Substitutions in an antibody Fv against a DapH/DapD/GlmU-related protein

The target is a DapH/DapD/GlmU-related protein from Actinomycetes, possibly a single domain of it.

Target sequence: MDADTRNYFAGDPRIMRERMTAGDLYLSVGSRTFINLNLTALDVAAISIGNNVWIGGGTTILPGITVGENSVVGAGAVVPRDVPPNTVVVGNPAKPVRTV

Starting Fv, with the heavy chain (HC) and light chain (LC) each numbered sequentially: VH: DVQLQESGPSLVKPSQTLSLTCSVTGDSYALYYLSWIRKFPGNRLEYMGYVLIGDYTGYNPSLKSRISITRDTSKNQYYLDLNSVTTEDTATYYCANLHSGYWGQGTLVTVSA VL: DIVLTQSPATLSVTPGNSVSLSCRASQSIGVFLHWYQQKSHESPRLLIKYTSTLLSGIPSRFSGSGSGTDFTLSINSVETEDFGMYFCQQDFGEHETFGGGTKLEIK

This is the structural model for those sequences.
Amino acid sequence: MDADTRNYFAGDPRIMRERMTAGDLYLSVGSRTFINLNLTALDVAAISIGNNVWIGGGTTILPGITVGENSVVGAGAVVPRDVPPNTVVVGNPAKPVRTV
Amino acid sequence: DVQLQESGPSLVKPSQTLSLTCSVTGDSYALYYLSWIRKFPGNRLEYMGYVLIGDYTGYNPSLKSRISITRDTSKNQYYLDLNSVTTEDTATYYCANLHSGYWGQGTLVTVSA
Amino acid sequence: DIVLTQSPATLSVTPGNSVSLSCRASQSIGVFLHWYQQKSHESPRLLIKYTSTLLSGIPSRFSGSGSGTDFTLSINSVETEDFGMYFCQQDFGEHETFGGGTKLEIK
């Protein structure tokens, strides 16, 4: 979670929506999680990324989505639905291809 | 909360194009991901397709030659066009965001000569 | 496409009794199975996502179980408001599909 002293509207495209308003917009990221470059998190509703997740580059996560622990999101994926734990999803829209 | 509302004609003649609008109000995921589903007489549901942020679409293969799903984000509206309808296309049509579970109220479309 | 087969087609139950509704997939779909309720003159209502996760506001008498190909929706102590159609839906495959539905009706 970003500190309050940062410019919320400048946002890090890897984990933050570019515009945040005062209030409830929120991205949480678990421990040991790797997020590659250029993540777009559309967190007008909270986005939760669990522990030990790997997020490939150029990924988009839609509002209100949970990415379960130990999961992998392939590069370039668009995630419109939750990713269950221990699941590899790829593509646009992201679909499961195997379990971990 | 989000509200979804289908609108369009209730009667369409065979061989015409069925055109429906889904209007989205409120704060929601439906602006980024919207599906169309229809319910036939006899209570069978059929997933028709979706449109996603970036205007990416995917369609049920049985409809792929006849269906188009589009959106106009400036109007918060989504559209379904189904070409060359027959009486077998008579159904209640819904727009929905299946992740969040928000559905419109549905609109009955009858295809009849 | 992945076929979801729901059984029974119709289930008659006296309020207060418990029931189980079956959904079987034509191939393994992991936990990517969701349950909907549709009452007369209403839109479908999502009850359970990913096999067993109950949505907010859905009574705790509803529960889901299963994995792979065999899934169950259970209703403990059926209430009169529970009568209607129940559908399973999968989003594992390239194309989403619905089951044929189970009608839950008063005995």

All structures and binding outcomes here come from computation, and none has been measured in an experiment.

Step 1. LC E96, in CDR-L3, forms salt bridges with target R81 and K95. What happens when LC E96D shortens this acidic side chain? Result: The modelled interaction gets stronger, and the substitution is carried forward. Aspartate keeps the salt bridge to target R81 but gives up the one to K95. With one less methylene, it may hold its charge beside the arginine at a smaller cost in flexibility, although the contacts alone do not explain the gain.

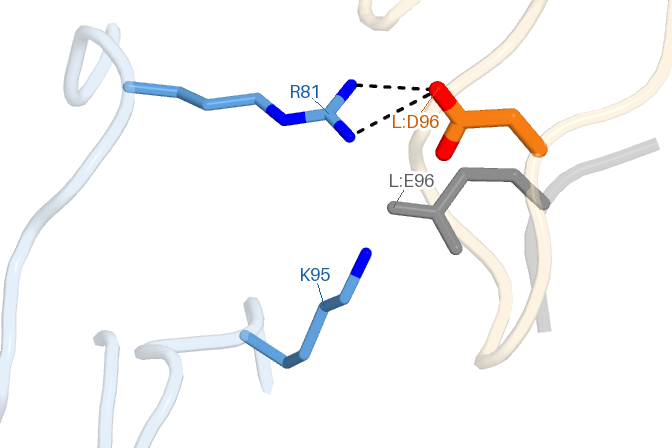
LC E96D is shown with target R81 and K95, with the old side chain in gray, the new one in orange and target residues in blue. Here and below, any dashes link polar atoms that lie close in one sampled model; the discussion ignores those that don't recur across predictions.

Step 2. HC Y33, in CDR-H1, lies against target P80 and R81 and hydrogen bonds to R81. How does HC Y33S, which keeps a hydroxyl but removes the ring, compare with the best design so far? Result: The modelled interaction gets much weaker, so tyrosine stays. The variant cannot be placed reliably on the target, which leaves its contacts unknown. Serine is probably too short to cover the proline and arginine of this target loop.

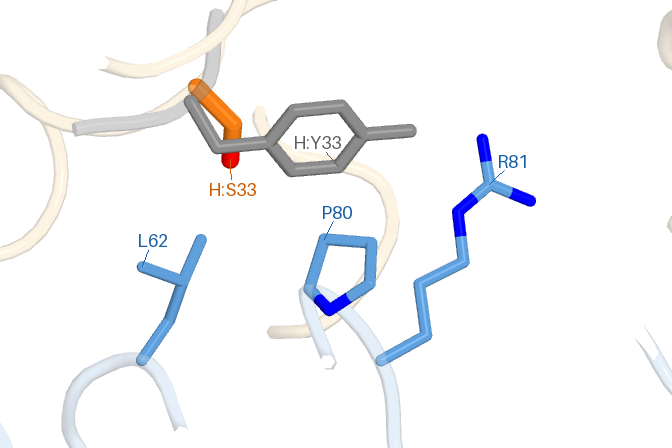
The close-up shows HC Y33S with target L62, P80 and R81.

Step 3. LC F32, in CDR-L1, sits against target P84 in a loop and target T87 and P96 in strands. What follows from LC F32L, an exchange of an aromatic side chain for an aliphatic one? Result: This substitution is predicted to be severely damaging and is dropped. No dependable model of the complex emerges. Proline rings fit well against flat aromatic faces, so a plausible inference is that the smaller, branched leucine cannot span the same patch despite being hydrophobic.

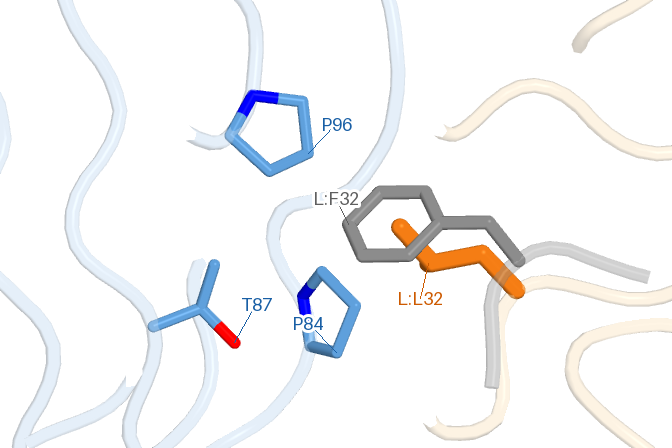
LC F32L appears alongside target P84, T87 and P96.

Step 4. HC L98, in CDR-H3, only grazes target R81. What is the effect of HC L98I, which moves the branch closer to the backbone? Result: The modelled interaction is essentially unchanged, and leucine is retained. Isoleucine makes the same glancing contact. Next door, HC H99 loses its hydrogen bond to the backbone of target G64 and its contact with target D82, which suggests that these are dispensable or compensated in this variant.

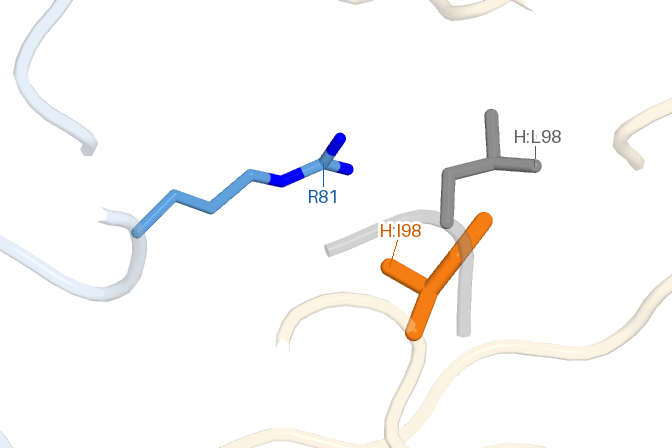
HC L98I is drawn beside target R81.

Step 5. HC L98G removes the side chain from that same CDR-H3 position, where leucine brushes target R81. How does the design respond? Result: Here the modelled interaction gets weaker, and glycine is not adopted. It makes no consistent contact with the target. Losing so faint a contact hardly explains the decline. More likely, a bulky side chain helps hold CDR-H3 in shape, whereas glycine leaves a gap and a more flexible backbone.

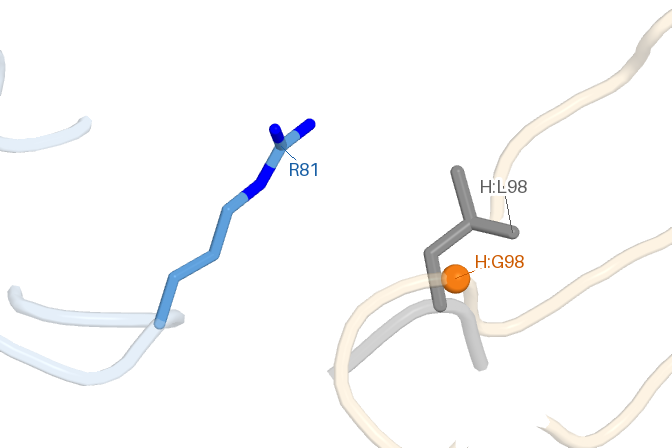
This view shows HC L98G and target R81.

Step 6. HC H99, also in CDR-H3, hydrogen bonds to the backbone of target G64 and touches target I65, R81 and D82. What does the smaller amide introduced by HC H99N do? Result: The substitution is predicted to be advantageous and joins LC E96D in the best design so far. Asparagine leaves target G64 and I65, stays against R81, and hydrogen bonds to both the backbone and the side chain of D82. An amide can donate and accept hydrogen bonds, and its close polar match to D82 appears to be worth more than the histidine's wider reach.

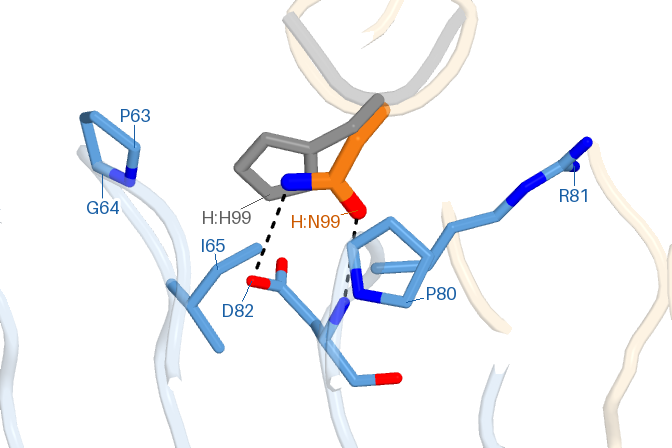
HC H99N is shown among target G64, I65, R81 and D82.

Step 7. LC F32 covers target P84, T87 and P96. How does the long, positively charged side chain of LC F32R fare on this patch? Result: The modelled interaction gets far weaker, and phenylalanine remains. Arginine still reaches target P84 and P96 but loses T87, and it forms no salt bridge to offset placing a charge on a largely nonpolar surface. Together with step 3, this suggests that the site needs the breadth and rigidity of an aromatic ring.

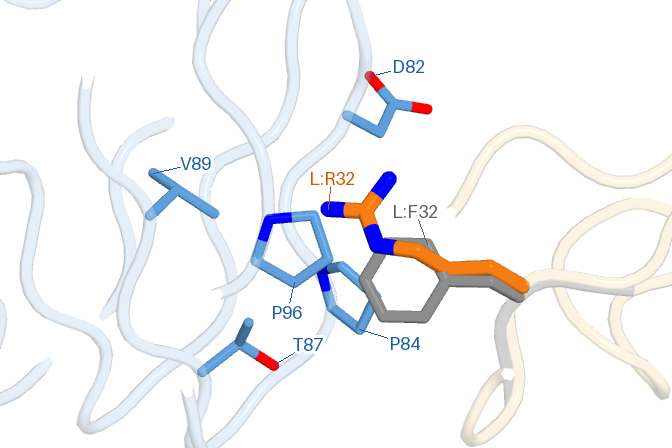
LC F32R is pictured with target D82, P84, T87 and P96.

Step 8. LC Y50, in CDR-L2, hydrogen bonds to the backbone of target D82 and rests against D82 and P84. What comes of placing a positive charge near this aspartate with LC Y50R? Result: The change is predicted to be damaging and is set aside. Arginine forms a salt bridge with target D82 and still touches D82 and P84, but the backbone hydrogen bond disappears. The new charge pair may be poor compensation, since framework residue LC K49 already pairs with D82 and an adjacent positive charge could compete with it.

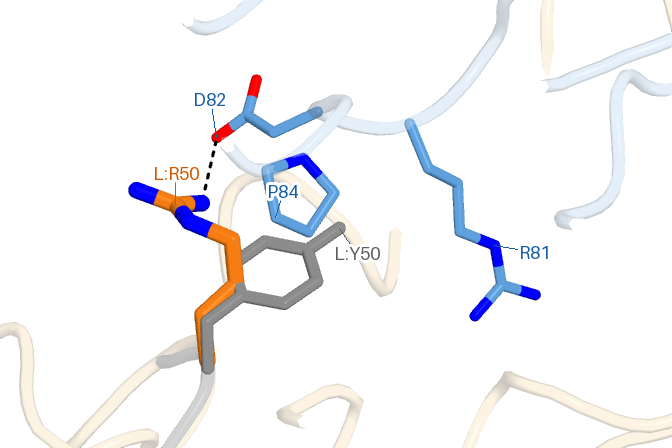
The view centres on LC Y50R with target R81, D82 and P84.

Step 9. On the other chain, HC Y50 in CDR-H2 leans on target P93. What happens when HC Y50F removes its hydroxyl? Result: This substitution is predicted to be tolerated, with no clear gain, so tyrosine stays. Phenylalanine keeps the contact with target P93. The ring seems to be the useful part, consistent with the hydroxyl having no hydrogen-bond partner on the target.

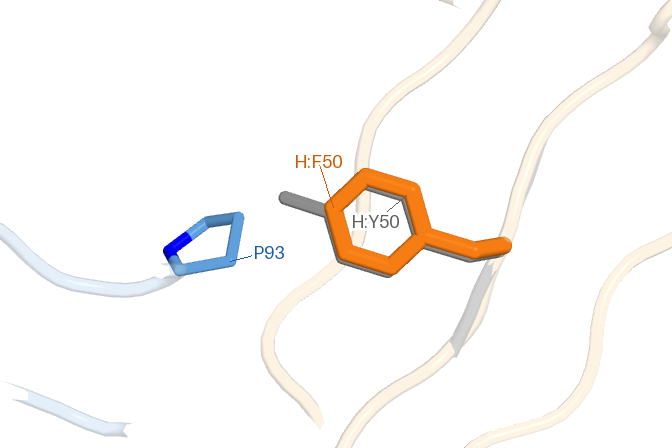
HC Y50F is shown next to target P93.

Step 10. LC Y50 touches target D82 and P84 and hydrogen bonds to the D82 backbone. How does LC Y50Q, with a neutral amide in place of the ring, compare? Result: The modelled interaction holds about steady, and the best design so far is unchanged. Glutamine makes less contact with target D82 but preserves the backbone hydrogen bond and the contact with P84. Tyrosine and glutamine both make this bond and arginine does not, so it probably matters more here than aromatic character.

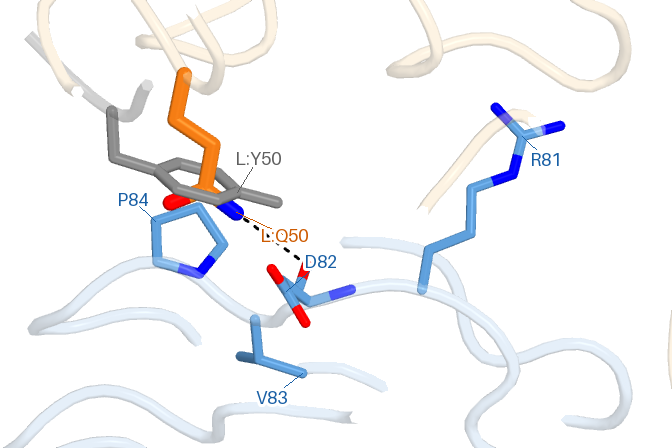
LC Y50Q appears with target R81, D82, V83 and P84.

Step 11. HC Y32, in CDR-H1, hydrogen bonds to target D2 and nestles against target L42, L62 and P63. What does HC Y32F do to the predicted binding? Result: It makes little difference, and tyrosine is kept. Phenylalanine loses the bond to target D2 while maintaining the nonpolar contacts. Covering the leucines and proline therefore looks like the main role of this position, with the hydroxyl adding little.

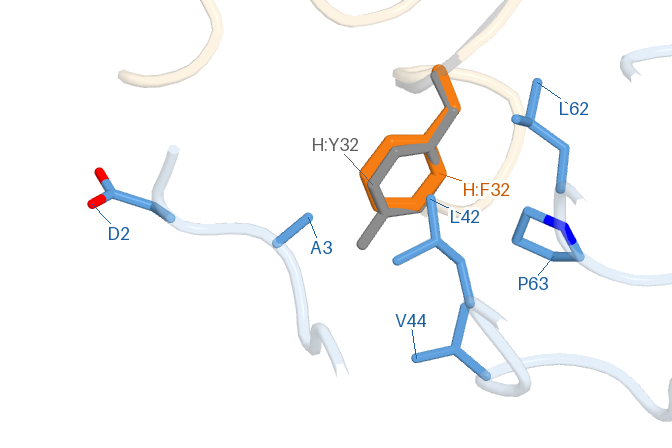
HC Y32F is drawn with target D2, L42, L62 and P63.

Step 12. In the best design so far, HC Y33 contacts target L62, P80 and R81 and hydrogen bonds to R81. What is the outcome of HC Y33H, which supplies a smaller, more polar ring? Result: Histidine is predicted to be tolerated, though it offers no advantage and is not carried forward. It stays against target P80 and R81 but loses the L62 contact and the hydrogen bond. Set beside the serine of step 2, this points to a flat ring over P80 and R81 as the important feature.

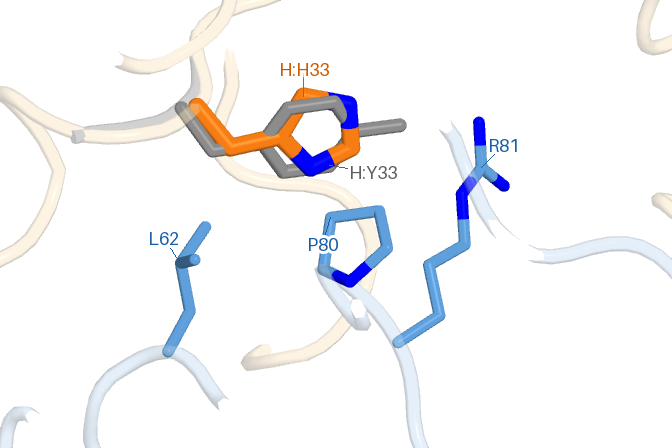
The close-up places HC Y33H beside target L62, P80 and R81.

Step 13. HC L98 lies at the fringe of target R81. What follows when HC L98V trims it to a shorter branched side chain? Result: The modelled interaction stays at about the same level, and leucine remains. Valine also just skims target R81. Elsewhere, HC Y47 gains a hydrogen bond to target R81 and HC L52 loses contact with target P93, shifts that may offset each other. Leucine, isoleucine and valine all serve where glycine falls short, which fits a role in supporting the loop.

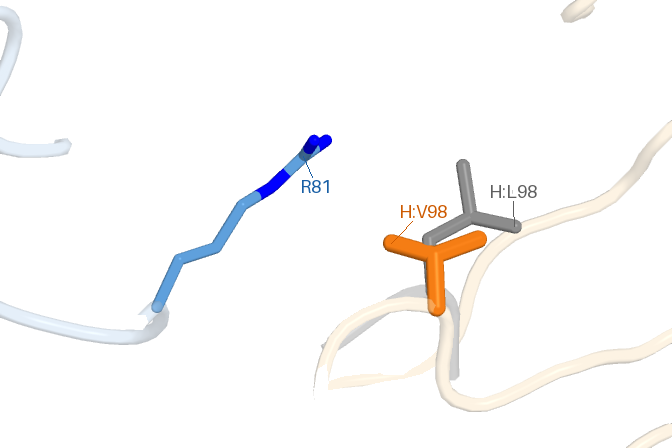
HC L98V is pictured near target R81.

Step 14. LC G93, in CDR-L3, hydrogen bonds through its backbone to target K95. What is the effect of adding an acidic side chain with LC G93D? Result: No clear change is predicted, so glycine is retained. The backbone hydrogen bond persists, and aspartate forms no salt bridge with the lysine. Its side chain probably points away from the target, leaving the main chain to do the work.

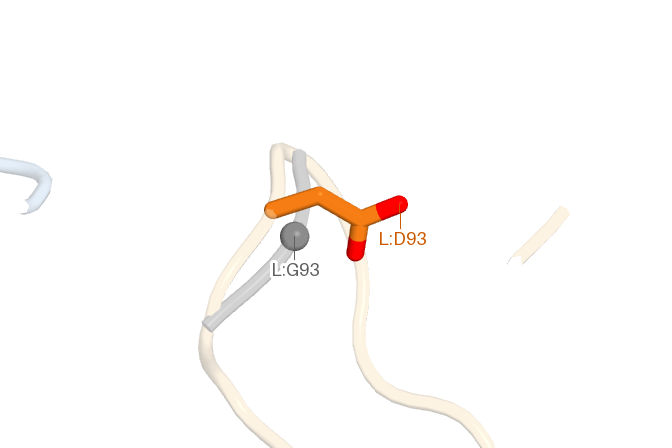
LC G93D is shown, with no target residue close enough to be drawn.

Step 15. HC Y32 covers target L42, L62 and P63 and hydrogen bonds to the acidic target D2. How does the design fare with the flexible, positively charged side chain of HC Y32K? Result: The modelled interaction gets weaker, and the substitution is discarded. Lysine touches target L62 and P63, but loses L42 and neither hydrogen bonds nor forms a salt bridge with D2. Nearby, HC Y29 loses its contacts with target A45 and P63. Because phenylalanine does without the D2 bond, the likelier cause is poorer nonpolar coverage and an unsettled CDR-H1.

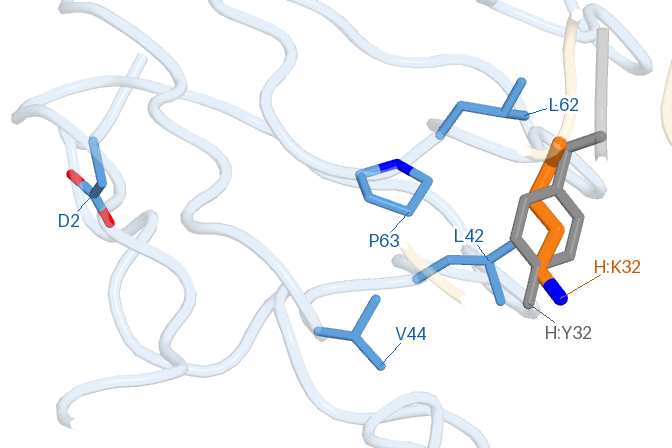
HC Y32K is shown with target D2, L42, V44, L62 and P63.

The best design overall carries LC E96D and HC H99N, and its modelled interaction is much stronger than that of the starting Fv, with a confidently predicted interface.

Final sequence: VH: DVQLQESGPSLVKPSQTLSLTCSVTGDSYALYYLSWIRKFPGNRLEYMGYVLIGDYTGYNPSLKSRISITRDTSKNQYYLDLNSVTTEDTATYYCANLNSGYWGQGTLVTVSA VL: DIVLTQSPATLSVTPGNSVSLSCRASQSIGVFLHWYQQKSHESPRLLIKYTSTLLSGIPSRFSGSGSGTDFTLSINSVETEDFGMYFCQQDFGEHDTFGGGTKLEIK

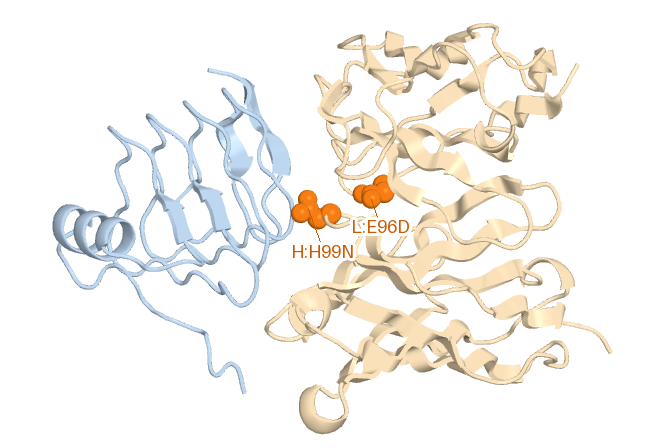
The whole final complex is shown with the target in pale blue, the binder in pale orange and the side chains that differ from the start as orange spheres.

The predictions favor a binder that meets target R81 and D82 with compact polar side chains and covers the surrounding prolines and leucines with rings. Target R81 pairs with LC D91 and LC D96, with aspartate preferred to glutamate at the latter position. Target D82 pairs with LC K49 and hydrogen bonds to HC N99, which is preferred to histidine. Its backbone also suits a neutral hydrogen-bonding side chain at LC 50, either tyrosine or glutamine.

Among the rings, the predictions favor phenylalanine at LC 32 over target P84, T87 and P96, and tyrosine or histidine at HC 33 over target P80 and R81. Tyrosine or phenylalanine serves at HC 32 against target L42, L62 and P63, and at HC 50 against target P93. HC 98 does best with a branched aliphatic residue, while LC 93 works through its backbone and accepts glycine or aspartate. HC Y29, HC L52, LC V31 and LC F92 add further nonpolar contacts, though their preferences are untested.

The largest predicted losses come from leucine or arginine at LC 32 and serine at HC 33. The predictions also argue against glycine at HC 98, and against lysine at HC 32 or arginine at LC 50, even though each of these positive charges lies near a target aspartate.